Editing a minibinder against a Nocardia Ig-like domain

Our target is an Ig-like domain-containing protein from Nocardia, possibly a single domain of it: MIARNTIQGFVVASSAAAAIIAAPGPASAAVTIPPSSATLQVAGSTVTATLTTISSDLPAAQVQCTLLIDGDPQQNELSDRAAAPANFTLSREVAAGDHLAVTYCADYEGDSQTPGTYPTLACAKVSVPAGTVESLPADRCFLPN

Our starting point is an 84-residue minibinder: MKTEIIEMEVKSLSDAKLLIGASVYYNIFKLREEVEKMGGEEAEKAEVKLIFRVTVKEKGKERKIVFTFRITPDSLEGEIEELN

The two are predicted to dock like this:
């Protein structure tokens, strides 16, 4: 499978890349996108992600969540790390127009500085200030409009 | 062929890794979508270079770290360099 080959064919073993790139969540995780654990909403110019009971099976697990807009690491709202399970509310004002909003979480073993996995929990096309939210399936979450 | 430079300021290295990892995956899927619209020769040359220039401000200390990634539809290569 070519799509599978690209995810699995990435060089995790390259020294620096392996330290940065965690295992891909959406392709390998059965837990990605449970509808009730993560929601995306719009009010005015504000996009809000609500994350409930985010958990992990790692020893001494901590979790951390983010709201990412348009795949831009400068357009994010990032939680502090918290002992799993945890709840988060992440909000960010965005420019008028259409955006791709994605919320995802990472788990960590104890005080590790490298994330374990980061499955996408919800994504949507949103329009501000119109307030429309169109939820997207996991395989559309990192695609541009 | 395309090079993007992203400046970031974060409170920890793990914060940087989380944000950069997602951005790298976003760019992989974006490149694959663009390649599906390309002819064979142009598709074989498709590449994106991402450079994240990160300032980590933690406990009153400042670290300058550069993450560089080269992305093709079938490969990802990366390197990290701390300045100072």
């Amino acid at each position: 499978m070519i799509a599978r080959n690209t995810i699995q064919g990435f060089v995790v073993a390259s020294s620096a890349a392996a330290a940065i790139i965690a295992a891909p969540g959406p392709a390998s995780a059965a837990v990605t996108i449970p509808p009730s654990s993560a929601t995306l909403q719009v009010a005015g110019s504000t996009v809000t992600a609500t994350l409930t009971t985010i958990s992990s099976d790692l020893p001494a697990a901590q979790v951390q969540c983010t709201l990412l807009i348009d795949g831009d690491p400068q357009q994010n709202e990032l939680s502090d790390r918290a002992a799993a399970p945890a709840n988060f509310t992440l909000s960010r004002e965005v420019a008028a127009g259409d955006h791709l909003a994605v919320t995802y979480c990472a788990d960590y073993e104890g005080d590790s500085q490298t994330p374990g996995t980061y499955p996408t929990l919800a994504c949507a096309k949103v329009s501000v200030p119109a307030g429309t939210v169109e939820s997207l399936p996991a395989d559309r979450c990192f695609l541009p409009n | 062929m395309k090079t993007e430079i992203i400046e970031m300021e974060v409170k920890s290295l793990s914060d940087a890794k989380l944000l950069i990892g997602a951005s790298v995956y976003y760019n992989i899927f974006k490149l694959r979508e663009e390649v599906e619209k390309m002819g064979g020769e142009e598709a074989e040359k498709a590449e994106v270079k991402l450079i994240f220039r990160v300032t980590v401000k933690e406990k009153g200390k400042e670290r300058k770290i550069v993450f560089t990634f080269r992305i093709t539809p079938d490969s990802l290569e990366g390197e990290i360099e701390e300045l100072n």

The site combines a strand surface carrying the target's Gln64, Leu68 and Tyr104, loops bearing Pro73, Tyr118 and Phe142, and a nonpolar stretch around Phe10, Ile20 and Ile21. The binder lays its helix across this site, and its strands add further contacts. Nobody has measured binding here; every structure and outcome is a computed prediction.

Step 1. Tyr26Gln in the binder is expected to lower affinity for the target. The tyrosine, on the helix, rests against the target's Asp70, Gly71 and Phe142. With glutamine, the binder cannot be placed reliably, which suggests that these loops need the broad ring.

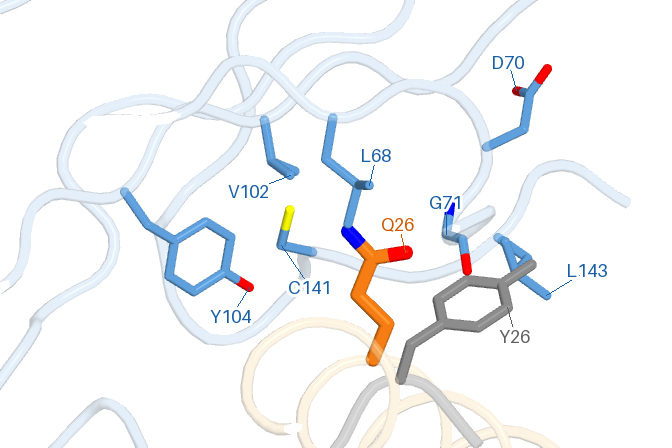
Tyr26Gln, with the old side chain gray, the new one orange, and target residues including Asp70 and Gly71 blue. In every panel, a dashed line is a polar contact in that particular model; the description keeps to bonds found in a majority of the models.

Step 2. As long as Val24Gln is included, the binder is predicted to underperform the best design so far, still our starting sequence. This helix valine touches the target's Ile21, and glutamine leaves the binding mode uncertain. A polar amide is probably a poor partner for that hydrocarbon.

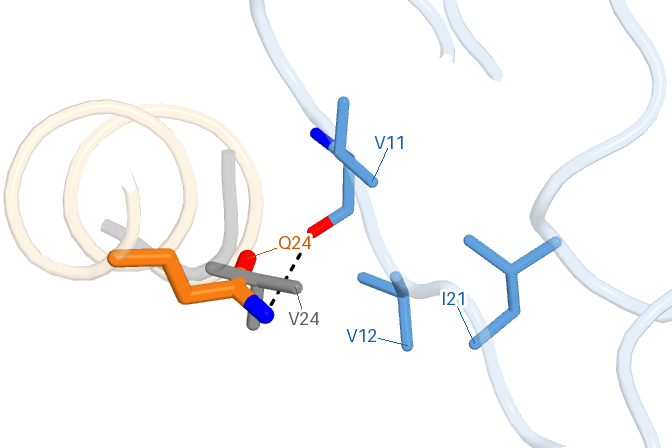
Val24Gln beside the target's Val11, Val12 and Ile21.

Step 3. Against the target, the Ser14Met variant is modelled to perform worse than the best design so far. The helix serine only grazes the target's Arg81, Tyr108 and Gln113, whereas methionine lies against Tyr108, Pro115 and Tyr118. The added contact does not explain the loss.

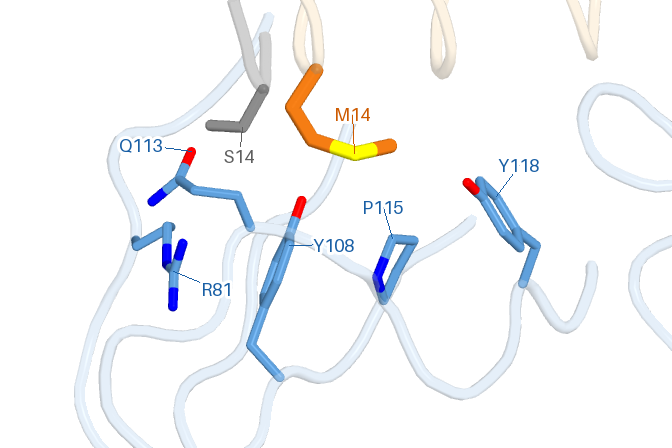
Ser14Met with the target's Tyr108, Pro115 and Tyr118.

Step 4. So, Phe69Trp versus the best design so far: the variant is predicted to bind more weakly. On the third strand, phenylalanine meets the target's Ile20 and Ile21; tryptophan meets Phe10 instead, and the binder shifts. Its Tyr25 gains the target's Phe142, but its Val24 and Phe67 lose Ile21 and Ile20, respectively. The larger ring seems to disrupt this nonpolar cluster.

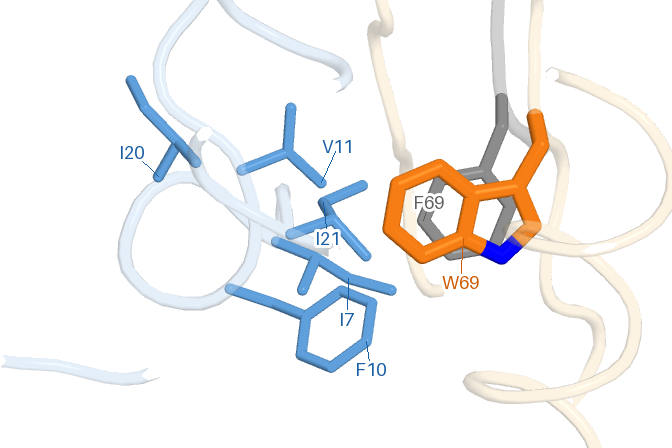
Phe69Trp among the target's Phe10, Ile20 and Ile21.

Step 5. Computed binding by the Ala22Val variant resembles that of the best design so far. From the helix, alanine touches only the target's Tyr104, while valine also reaches Leu68, Tyr118 and Phe142. Simply reaching them is apparently not enough, and the edit is not kept.

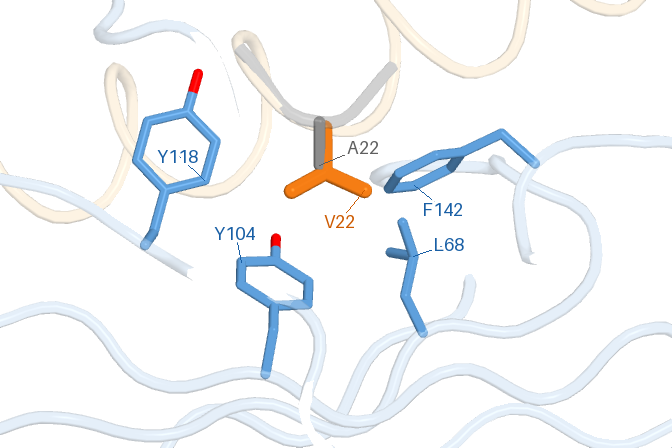
Ala22Val facing the target's Leu68, Tyr104, Tyr118 and Phe142.

Step 6. Ser14His is expected to reduce affinity. Serine's light brush with the target's Arg81, Tyr108 and Gln113 gives way to a complex with no dependable arrangement. With methionine also faring worse, we can infer that this helix position prefers something small.

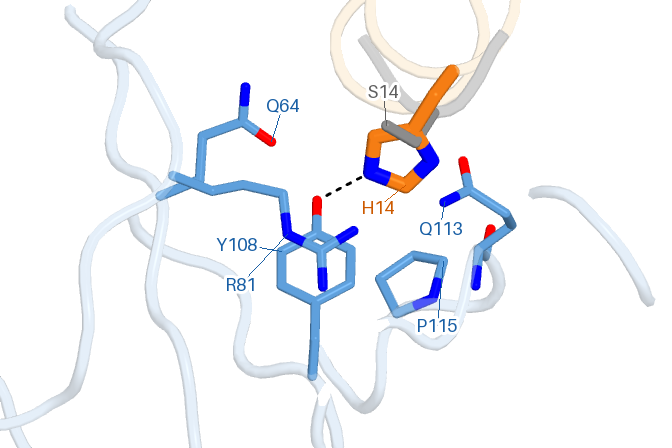
Ser14His near the target's Arg81, Tyr108 and Gln113.

Step 7. With Asp15Met included, the binder is predicted to fall far short of the best design so far. The helix aspartate hydrogen-bonds to the target's Gln64 and touches Leu78. Methionine cannot replace that bond well, and no convincing complex emerges, so the aspartate may be a polar anchor.

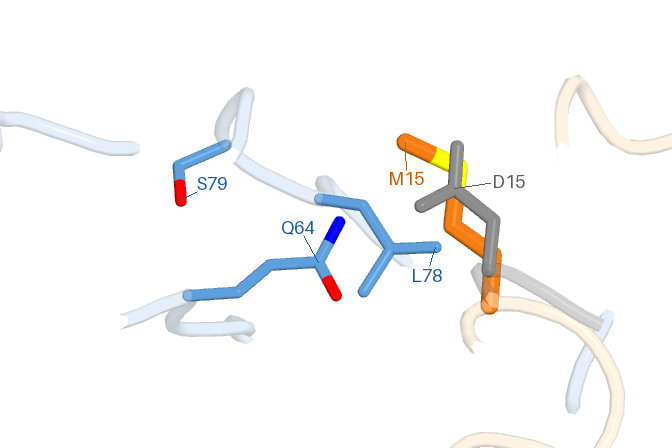
Asp15Met beside the target's Gln64 and Leu78.

Step 8. Against the target, the Ala22Met variant is modelled to perform far better than the best design so far. Methionine extends alanine's contact with the target's Tyr104 to Leu68, Tyr118 and Phe142. Remember that valine reaches these too, so the difference is probably fit: a long, flexible chain can fill an aromatic hollow better than a short, branched one. The binder's Ser14, Lys17 and Phe29 also gain the target's Tyr108, Pro115 and Ile7, respectively. We carry this edit forward.

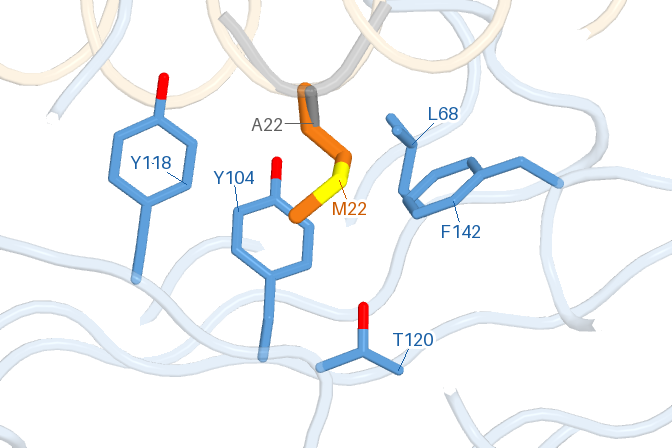
Ala22Met facing the target's Leu68, Tyr104, Tyr118 and Phe142.

Step 9. Now, Leu19Phe versus the best design so far: predicted binding is much weaker. Leucine sits on the helix against the target's Asn76, and with phenylalanine the binder finds no clear seat. There may be too little room for a rigid ring.

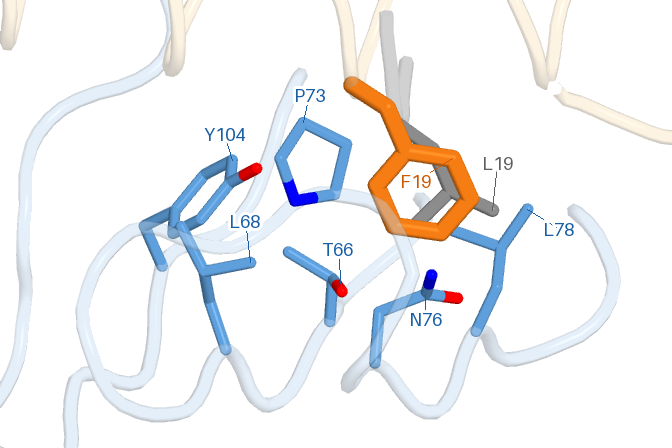
Leu19Phe with the target's Leu68, Asn76 and Tyr104.

Step 10. Computed binding by the Phe52Trp variant trails that of the best design so far. Either ring, on the second strand, touches the target's Pro73. Elsewhere, though, the binder's Ile28 loses the target's Ile7, and its Arg32 loses a hydrogen bond to the target's Gln8 backbone. The extra bulk may nudge the helix.

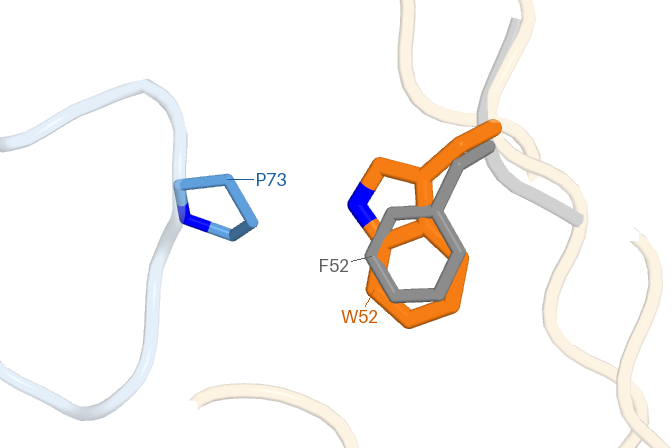
Phe52Trp next to the target's Pro73.

Step 11. Met8Phe in the binder is expected to raise affinity. Both residues meet the target's Pro73 from the first strand, and aromatic faces often sit well against proline, a plausible reason for the gain. It comes even though the binder's Ser14 and Ile28 lose the target's Tyr108 and Ile7, and its Lys17 loses a hydrogen bond to the target's Thr114. The best design so far now carries Met8Phe/Ala22Met.

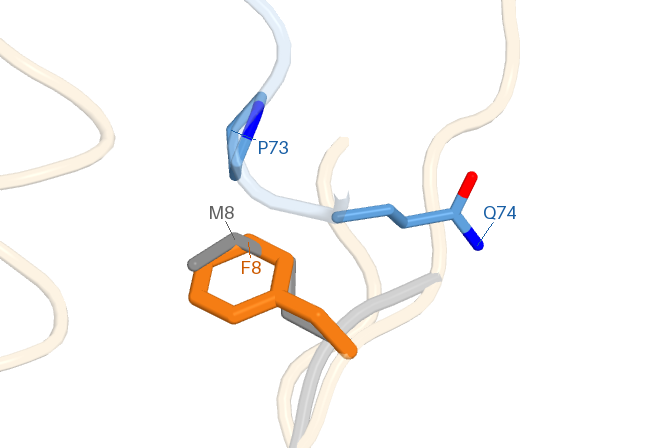
Met8Phe beside the target's Pro73 and Gln74.

Step 12. With Glu33Met included, the binder is predicted to track the best design so far closely. Late in the helix, glutamate touches the target's Pro144, and methionine adds Leu143. Neither the charge nor the extra contact seems decisive, and glutamate stays.

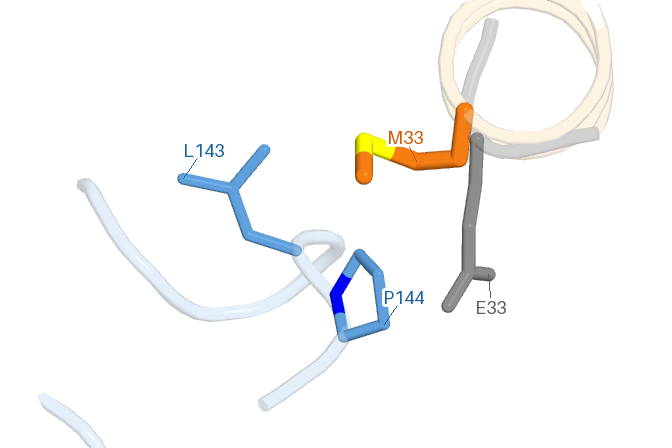
Glu33Met near the target's Leu143 and Pro144.

Step 13. Against the target, the Phe29Leu variant is modelled to perform worse than the best design so far. The helix phenylalanine spans the target's Phe142 and Leu143, while leucine retains only Phe142. The smaller side chain presumably covers too little of this loop.

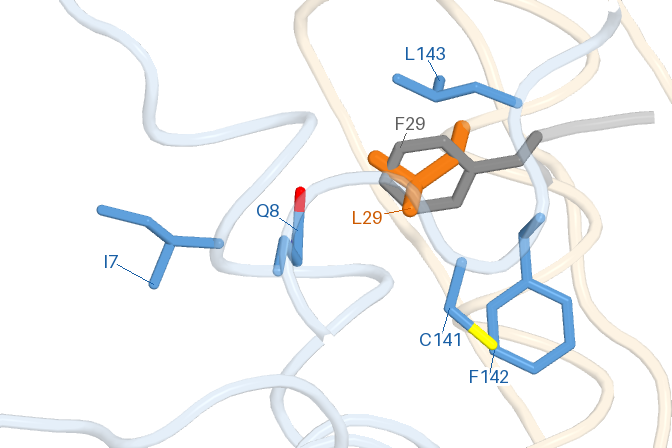
Phe29Leu with the target's Phe142 and Leu143.

Step 14. So, Tyr26Lys versus the best design so far: the variant is predicted to bind far more weakly. Lysine keeps the target's Gly71 and Phe142 and hydrogen-bonds to the Asp70 backbone, but gives up tyrosine's contact with Leu100. The binder's Leu18 and Met22 also lose the target's Gln64 and Tyr118. As with glutamine, a flexible polar chain appears no substitute for the ring.

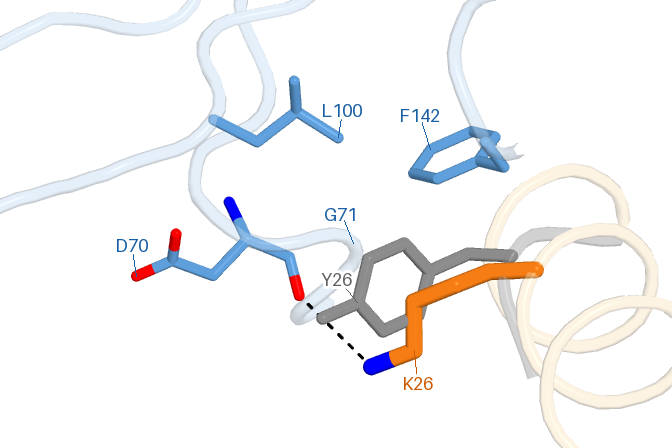
Tyr26Lys among the target's Asp70, Gly71, Leu100 and Phe142.

Step 15. Computed binding by the Asn27Tyr variant lags behind that of the best design so far. This helix asparagine has no lasting contact with the target, and tyrosine merely skims its Gly71. Meanwhile the binder's Ile20 parts from the target's Ile20, so the cost may be indirect.

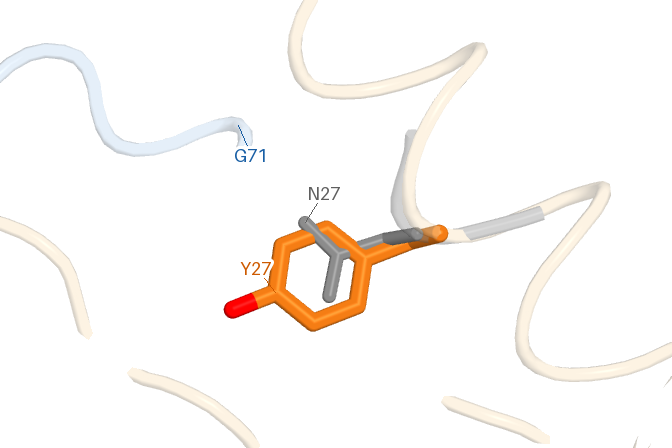
Asn27Tyr near the target's Gly71.

Step 16. Arg32Lys is expected to leave affinity about intact. From the helix, arginine leans on the target's Phe10, whereas lysine scarcely reaches Ile7. That arginine contact looks dispensable, but the edit is not carried forward.

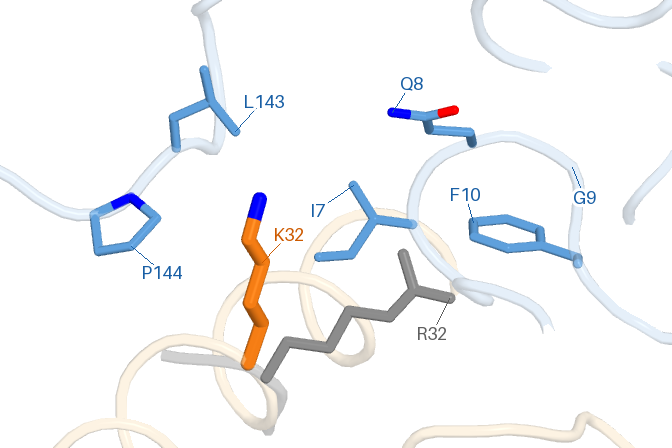
Arg32Lys with the target's Ile7 and Phe10.

Step 17. With Asp74Ile included, the binder is predicted to roughly match the best design so far. Both versions of this loop residue make a main-chain hydrogen bond with the backbone of the target's Val11, which is probably why the side chain matters little. Aspartate stays.

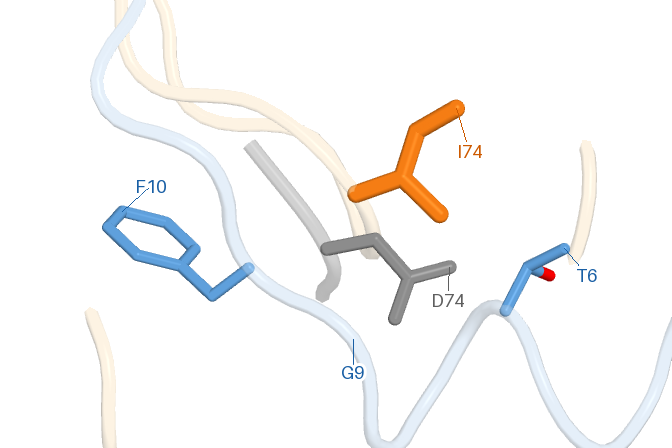
Asp74Ile near the target's Thr6, Gly9 and Phe10.

The best design overall is Met8Phe/Ala22Met, with a confidently modelled interface and predicted binding far better than at the start. Here is its sequence: MKTEIIEFEVKSLSDAKLLIGMSVYYNIFKLREEVEKMGGEEAEKAEVKLIFRVTVKEKGKERKIVFTFRITPDSLEGEIEELN

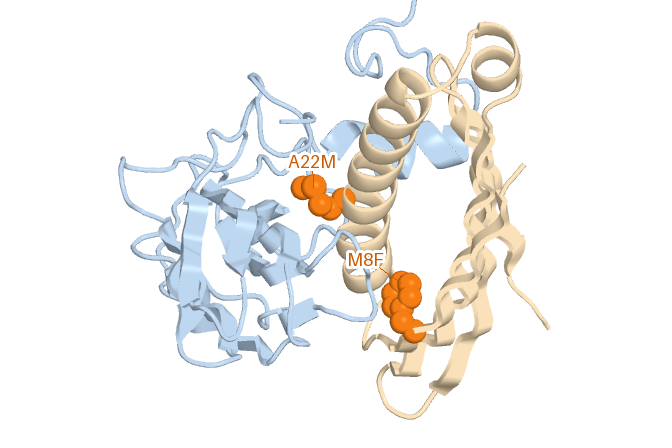
The final complex, with the target pale blue, the binder pale orange and the Met8Phe/Ala22Met side chains as orange spheres.

What does this target want from a binder? The predictions favor a long, flexible nonpolar side chain at binder position 22, among the target's Leu68, Tyr104, Tyr118 and Phe142, and phenylalanines at positions 8 and 52 against its Pro73. Along the binder's helix, they favor Asp15 for hydrogen bonding, aliphatic Leu19 and Val24, and aromatic Tyr26 and Phe29, with Phe69 supporting them from a strand.

They disfavor enlarging binder positions 14, 19, 27, 52 and 69, or putting flexible polar chains at 24 and 26, while positions 32, 33 and 74 tolerate the edits tried. Above all, they favor side chains whose shape suits the site, since touching more of the target does not by itself improve predicted binding.